A minibinder against an XdhC Rossmann domain

The target is an XdhC Rossmann domain-containing protein from Chloroflexota, and the sequence used here may be just one domain of it. The binder is a helical miniprotein of 94 residues. All structures and binding effects are predicted by computer, and none is measured.

Target sequence: MIIVGAGHIAIPLTTFAKTLNYRVVVIDARAAFATQERFPHADELIVAWPDEILSQRPLYPSTSVAVLTHDPKFDEPTLKVLLERHTGYIGAIGSRKTSAERAERLKQQGLSPEQLERIHGPIGLNIGATSPEEIALAIIAQIVAYRHDKQP

Starting binder: SNYDKYDPDVLFRIYDIFEEYGEEMGALNPDFAYYLDLAREVIADVREYLEEGRYDYDLAVSLVFLFEDPELLEYIARQIAEEHPELNAFFENH

Computed backbone of the complex, before any changes:
């Protein structure tokens, strides 16, 4: 599992993913967030531009990516790289309003409707989540549901 | 327990402080101005949700973002103050 954005949701998401025996890579260009103190439990912690790292890493249909930066400067280039590759689950954080606005900007950047449909946005199952931990729970549940549907 | 740490009134007070120094900090570091501008957009959304009585996922995600952004803004402000000690008044009042 790859988590882009080392904020408050990424911490409990890493914990849940490790509990489910996922290998977890956390990527954030912002050194203030991507610290060992916040992520002692991640398998890899990478301070880098996410689009640059993800264009260089092998990505598989079994790879799940959660984009949690909530910052167009990082999340839109990241999503563009992911949608041009054969990744599995792709989710992106944001309100319904933010998710719709981002989809429109990505369309204006030349992404097809078929590519945009691959984004789970707003990220996570609709469980009425109201905390970082509950949002992370909704995300990991959506990822598990996605992987189950792909393993008949 | 976790919903209490995302109190909108606490949040708005924090951003009032950042706005007080926003022009000065933004002139010294464009990232401060950029993240403060992002926050202003989300604050407007949060105010709308609260006025409409919406306490759903959209409010929750917006509040999580707004509480993450002060950590980043404070980090940038500390970097600026290392080079411009006259701005240490920001940390003395907050």
């Amino acid at each position: 599992m790859i988590i882009v954005g080392a904020g408050h949701i990424a911490i409990p998401l890493t914990t849940f993913a490790k509990t489910l025996n996922y290998r977890v890579v956390v990527i954030d260009a912002r050194a203030a967030f991507a610290t060992q103190e916040r992520f002692p439990h991640a398998d890899e912690l990478i301070v880098a531009w996410p689009d640059e790292i993800l264009s260089q890493r092998p990505l598989y249909p079994s790879t799940s990516v959660a984009v949690l930066t909530h910052d167009p400067k990082f999340d839109e280039p990241t999503l563009k790289v992911l949608l041009e590759r054969h990744t599995g689950y792709i989710g992106a954080i944001g309100s319904r309003k933010t998710s719709a606005e981002r989809a429109e900007r990505l369309k204006q950047q030349g992404l097809s409707p078929e590519q945009l449909e691959r984004i789970h946005g707003p990220i996570g199952l609709n469980i009425g989540a109201t905390s970082p931990e509950e949002i992370a729970l909704a995300i990991i549940a959506q990822i598990v549901a996605y992987r189950h549907d792909k393993q008949p | 327990s976790n919903y209490d740490k995302y109190d909108p009134d606490v949040l708005f007070r924090i951003y009032d402080i950042f706005e007080e120094y926003g022009e000065e900090m933004g002139a010294l570091n464009p990232d401060f101005a950029y993240y403060l501008d992002l926050a202003r957009e989300v604050i407007a959304d949060v105010r709308e949700y609260l006025e409409e009585g919406r306490y759903d996922y959209d409010l929750a995600v917006s509040l999580v973002f707004l509480f993450e952004d002060p950590e980043l803004l404070e980090y940038i402000a500390r970097q600026i103050a290392e080079e411009h000690p006259e701005l240490n008044a920001f940390f003395e009042n907050h």

The site spans several helices and loops of the target. It offers nonpolar surface at Ile9, Ala32, Phe33, Ile93, Pro122, Pro132 and Ile135, histidines at 8 and 70, an acid at Asp71, and positive charges at Lys73, Arg96 and Lys97. The binder meets it mainly with its second and third helices and nearby loop residues. Each variant is compared with the parent sequence, meaning the best design so far, and its swaps are discarded unless it becomes the new parent.

1. After Leu38Ser, Arg54Glu and Phe65Thr, the binder is predicted to bind far more loosely. In the parent, Leu38 rests against the target's Asp71 and Phe65 against its His70, while Arg54 lies near the like charge of its Arg96. The variant has no reliable placement on the target. Shrinking both nonpolar side chains may cost more than the charge reversal could repay.

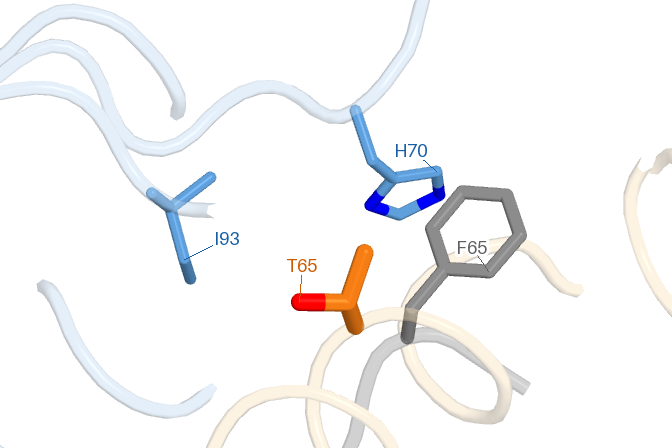
Phe65Thr beside the target's His70 and Ile93, with the old side chain gray, the new one orange and target residues blue. Each close-up shows one of several predicted models, with close polar atoms joined by dashes; a bond that most other predictions lack is treated as absent in the text.

2. Our model estimates that Tyr3Leu with Tyr57Asp greatly diminishes binding. Tyr3 only grazes the target's Thr130, but Tyr57, in the third helix, lies against its Pro122 and Ile135 and hydrogen-bonds to its Ile123 backbone. No dependable complex emerges. The likelier cause is Asp57, a short, charged residue facing a nonpolar patch.

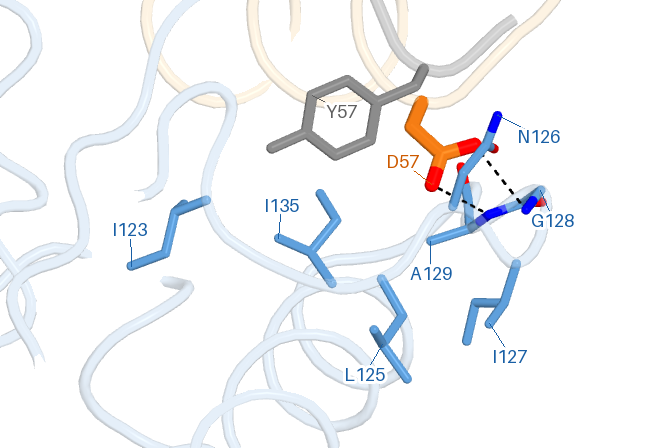
Tyr57Asp with the target's Ile123, Ala129 and Ile135.

3. Carrying Phe67Arg and Glu74Tyr, the binder forms a predicted interaction stronger than that of the parent sequence. Both swaps lie in the third helix. Phe67 hardly reaches the target's His8, whereas the long, flexible Arg67 settles against it. Position 74 makes no lasting contact either way. The added packing may explain the gain, although neither swap is tested alone. This variant becomes the parent.

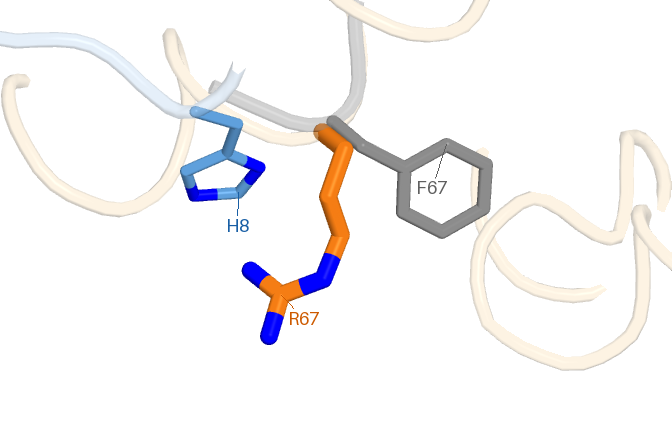
Phe67Arg next to the target's His8.

4. As a variant of the parent sequence, Tyr6Phe with Tyr34Phe is expected to be a far weaker binder. Tyr6, in the N-terminal loop, hydrogen-bonds to the target's His8 and leans on its Pro132. Tyr34, in the second helix, hydrogen-bonds to the target's Asp71 and lies against that residue and Lys73. The swaps remove only hydroxyl groups, yet the binding mode becomes uncertain, suggesting that at least one hydroxyl matters.

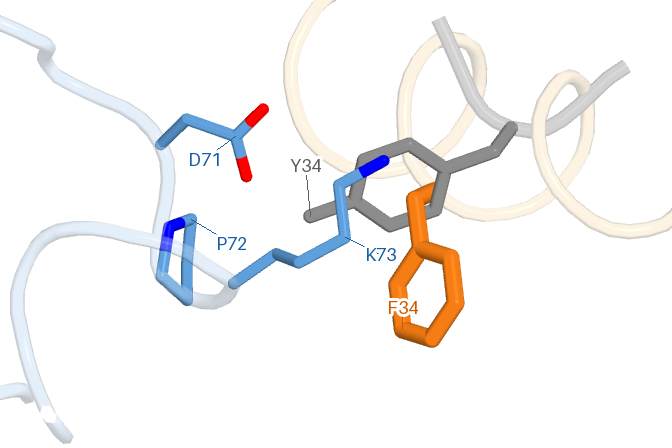
Tyr34Phe with the target's Asp71, Pro72 and Lys73.

5. After Tyr35Leu and Asp58Glu, the computed binding is much looser, and no clear binding mode is found. Leucine cannot reproduce the hydrogen bond from Tyr35 to the target's Asp71. Asp58 touches the target's Ser95 and engages its Arg96 through both a backbone hydrogen bond and a salt bridge. Glutamate keeps the charge, but its extra length may spoil that geometry.

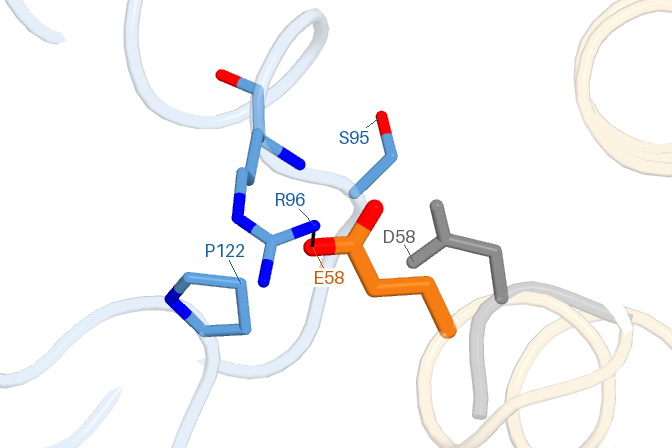
Asp58Glu with the target's Ser95, Arg96 and Pro122.

6. By our model's estimate, Tyr6Arg with Asp56Tyr sharply reduces binding. The first swap removes the phenol that spans the target's His8 and Pro132. The second removes a loop carboxylate paired with the target's Arg96. Either loss could explain why the variant cannot be placed with confidence.

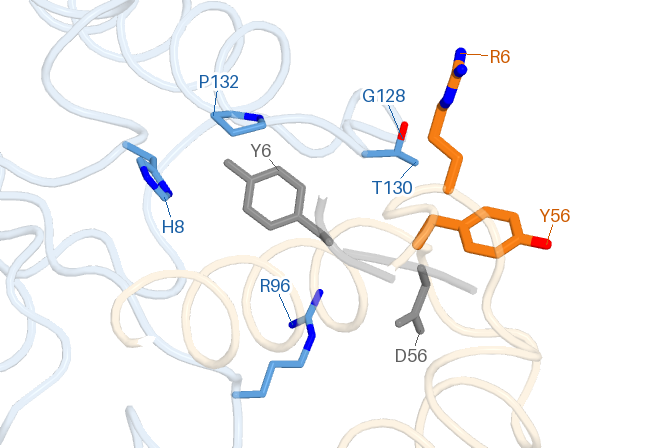
Asp56Tyr and Tyr6Arg with the target's His8, Arg96 and Pro132.

7. With Val61Phe and Arg67Ser, the computed interaction is weaker than the parent's. Val61, in the third helix, sits against the target's Ile93, and Phe61 reaches beyond it to Gly94, Pro122, Ile123 and Ile135. Ser67 trades packing on the target's His8 for a hydrogen bond, and the binder's Leu38 leaves the target's Asp71. The larger ring may crowd the patch that the binder's Tyr57 already occupies, though the loss of arginine could also contribute.

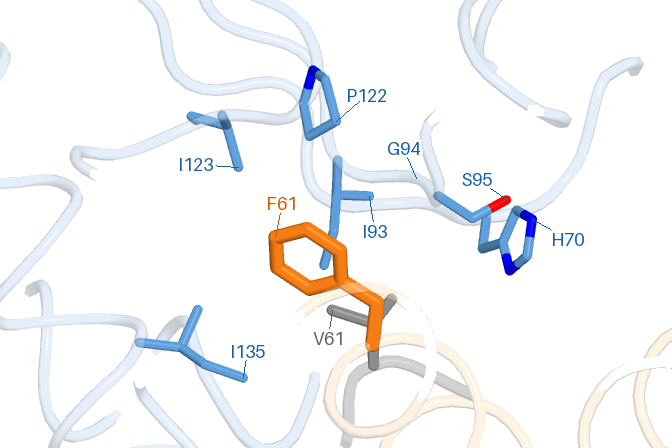
Val61Phe among the target's Ile93, Gly94, Pro122, Ile123 and Ile135.

8. The variant with Ile43Leu and Ser62Asp is predicted to be a stronger binder than the parent sequence. Position 43, in the second helix, has no persistent target contact before or after. Ser62 has none either, and Asp62 only brushes the target's His70 and Ser95. Elsewhere, the binder's Leu38, Asp45 and Tyr57 gain packing on the target's Pro72, Lys97 and Ala129, respectively. The benefit may therefore come from a subtle reseating of the binder. Both swaps pass into the new parent.

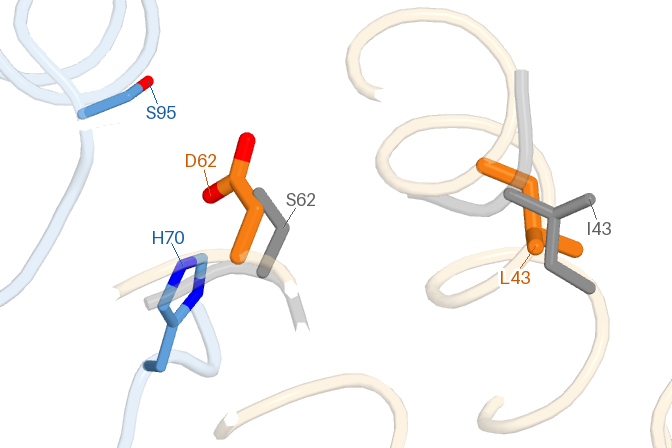
Ser62Asp and Ile43Leu, with the target's His70 and Ser95.

9. After Tyr57Ile, Ala60Leu and Arg67Tyr, the binder is expected to hold the target far more loosely. Isoleucine stays nonpolar but lacks the ring and hydroxyl that Tyr57 presents around the target's Ile123. Leucine adds bulk where Ala60 meets the target's Thr130, and tyrosine replaces the arginine lying on its His8. No trustworthy arrangement results, and any of these swaps could be responsible.

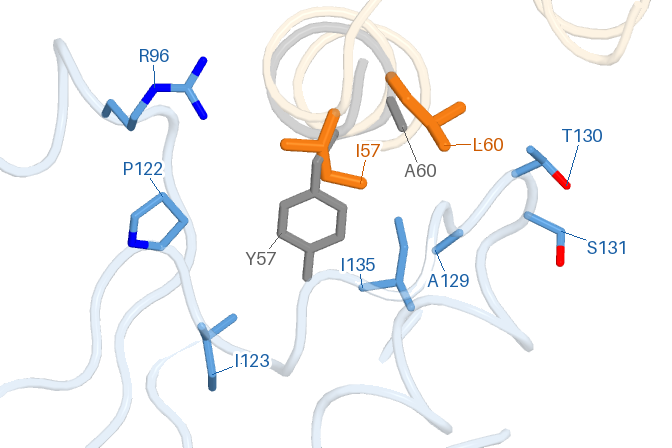
Tyr57Ile and Ala60Leu with the target's Pro122, Ile123, Thr130 and Ile135.

10. Our model estimates that Tyr34Arg with Asp62Asn greatly weakens binding, leaving the complex poorly defined. Arginine might seem a natural partner for the target's Asp71, but the Tyr34 ring also lies against its Lys73, where a positive charge could be repelled. Asn62 meanwhile removes a negative charge near the target's His70.

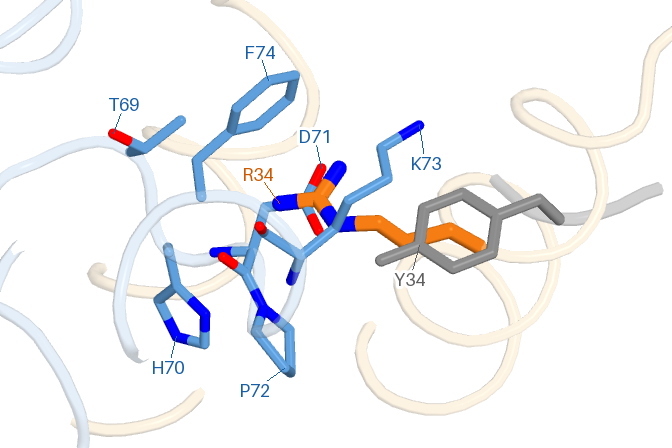
Tyr34Arg, laid onto the earlier design's pose, with the target's Asp71 and Lys73.

11. Carrying Tyr35Met and Glu68Lys, the binder is modelled to interact far more weakly than the parent sequence. Met35 lacks the hydroxyl that bonds to the target's Asp71. Glu68, in the third helix, nestles against the target's Gly7 and His8 and hydrogen-bonds to the His8 backbone. Backbone amides at the start of a helix generally welcome a carboxylate, so lysine is plausibly a poor match. The variant finds no convincing fit.

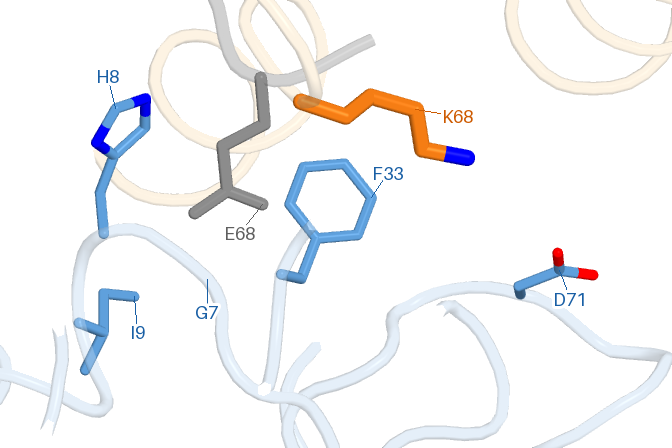
Glu68Lys with the target's Gly7, His8, Ile9 and Phe33.

12. As a variant of the parent sequence, Met25Phe with Asp62Met and Glu68Asp is a weaker predicted binder. Position 25, in the first helix, makes no regular target contact, and Met62 gives up the light touch on the target's His70 and Ser95. Asp68 preserves the Gly7 and His8 contacts, including the backbone bond, and adds the target's Phe33. However, the binder's Asp45 and Tyr57 lose packing on the target's Lys97 and Pro122. A shorter acid may shift the binder, but the contacts single out no one swap.

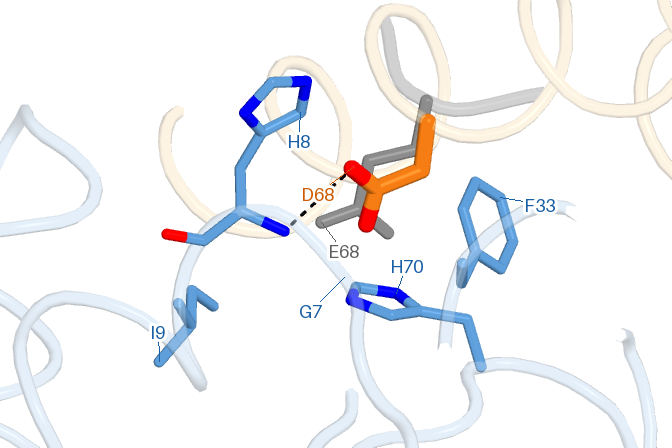
Glu68Asp with the target's Gly7, His8 and Phe33.

13. After Tyr34Ala, Asp56Glu and Tyr57Phe, the binder is predicted to bind much more loosely. Ala34 removes the ring lying on the target's Asp71 and Lys73, Glu56 lengthens an acid paired with its Arg96, and Phe57 cannot hydrogen-bond to its Ile123 backbone. With the position of the binder now unresolved, the conservative swaps cannot be judged apart from the drastic one.

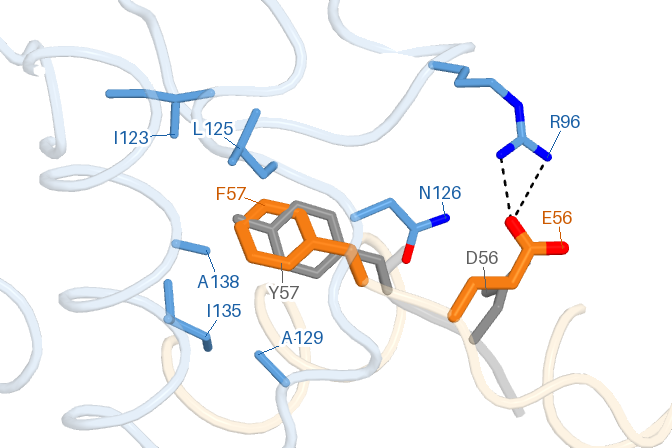
Tyr57Phe and Asp56Glu with the target's Arg96, Ile123 and Ile135.

14. Our model estimates that Asp69Leu, Pro70Val and Tyr75Trp together boost binding. Binder positions 69 and 70 have no sustained target contact before or after. Tyr75 covers the target's Ala32, and the broader Trp75 covers Ala31 as well. Asp62 gains a hydrogen bond to the target's His70, while Tyr6 and Phe65 add packing on its His8 and Asp71. In exchange, Tyr35 loses its bond to the target's Asp71, and Leu38 and Asp45 lose packing on its Pro72 and Lys97. Wider nonpolar cover and an adjusted third helix could both contribute. This variant becomes the parent.

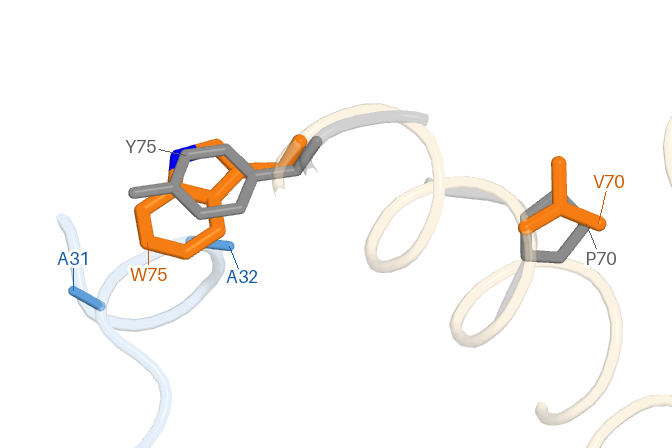
Tyr75Trp and Pro70Val, with the target's Ala31 and Ala32.

15. Carrying Val61Tyr and Leu72Ala, the binder forms a far weaker predicted interaction than the parent sequence. Tyr61 extends to the target's Pro122 and Ile135 and hydrogen-bonds to its Ile123 backbone, while the binder's Tyr57 loses that same bond. Tyr6 also loses its hold on the target's His8. Ala72 still touches the target's Phe33, though with less surface than leucine offers. As with Phe61, a ring here appears to compete with Tyr57.

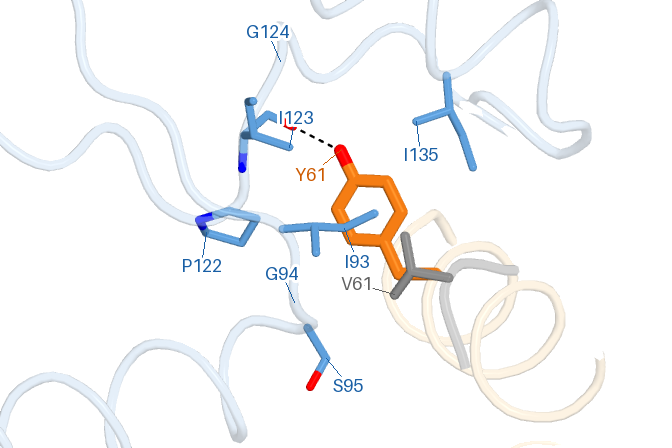
Val61Tyr with the target's Ile93, Pro122, Ile123 and Ile135.

16. The variant with Glu68His and Glu71Pro is expected to bind far more weakly than the parent sequence. His68 keeps the packing on the target's Gly7, His8 and Phe33 but lacks the backbone hydrogen bond. Pro71 loses the bond that Glu71 makes to the target's His8, and it may distort the third helix. The binder's Tyr6 and Asp62 also release the target's His8 and His70. New contacts from Tyr3, Tyr35 and Leu38 apparently do not make up for these polar losses.

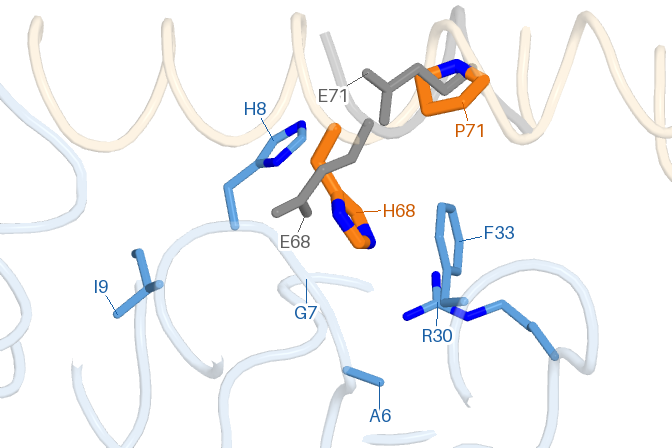
Glu68His and Glu71Pro with the target's Gly7, His8 and Phe33.

17. After Tyr6Gln and Asp58Glu, the binder is predicted to bind more loosely. Gln6 keeps none of the tyrosine's contacts with the target's His8 and Pro132. Glu58 still touches the target's Ser95 and bonds to its Arg96 backbone, but the salt bridge is gone. The bridges from the binder's Asp45 and Asp56 to the target's Lys97 and Arg96 also disappear, as does Tyr57's contact with its Pro122. Arg67 and Glu71 gain packing on the target's His8, seemingly too little to compensate. As in variant 5, the length of the acid may matter.

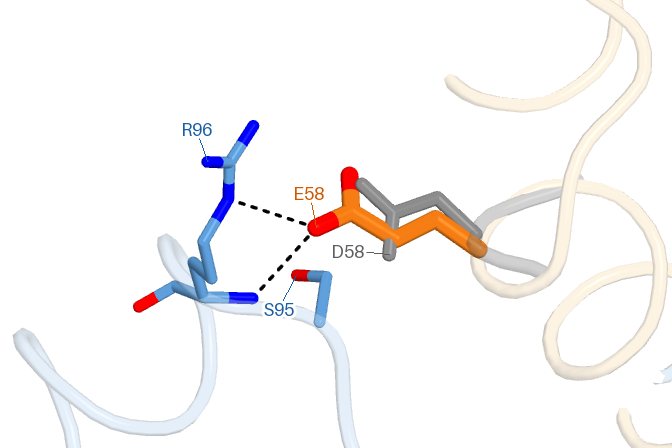
Asp58Glu beside the target's Ser95 and Arg96.

The best design is variant 14, which carries Ile43Leu, Ser62Asp, Phe67Arg, Asp69Leu, Pro70Val, Glu74Tyr and Tyr75Trp. Its interface is modelled with confidence, and it is predicted to bind far better than the starting design.

Final binder: SNYDKYDPDVLFRIYDIFEEYGEEMGALNPDFAYYLDLAREVLADVREYLEEGRYDYDLAVDLVFLRELVELLYWIARQIAEEHPELNAFFENH

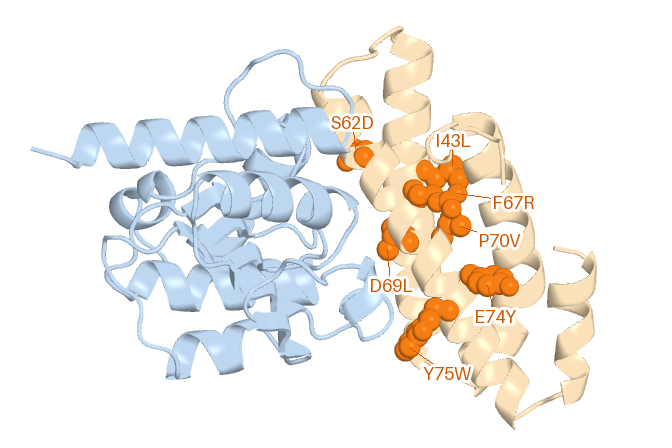
The whole final complex, with the target pale blue, the binder pale orange and side chains that differ from the start as orange spheres.

Because every variant combines swaps, the preferences at single positions remain inferences. The predictions favor tyrosines that both pack and hydrogen-bond: Tyr6 at the target's His8 and Pro132, Tyr34 at its Asp71 and Lys73, and Tyr57 at its Pro122, Ile123 and Ile135. They also favor keeping Tyr35, which bonds to the target's Lys73 in the final model. Acids supply the other polar anchors, with Glu68 and Glu71 at the target's His8, Asp56 and Asp58 at its Arg96, Asp45 at its Lys97, and Asp62 at its His70.

For packing, the predictions favor compact residues at binder positions 60 and 61, and larger nonpolar ones at 38, 65 and 72. Arg67 near the target's His8 and Trp75 over its Ala31 and Ala32 both accompany predicted gains. The changes to avoid are stripping hydroxyls from the anchoring tyrosines, altering the length or charge of the acids at 56, 58 and 68, and placing an aromatic ring at 61, where extra contacts come with weaker computed binding.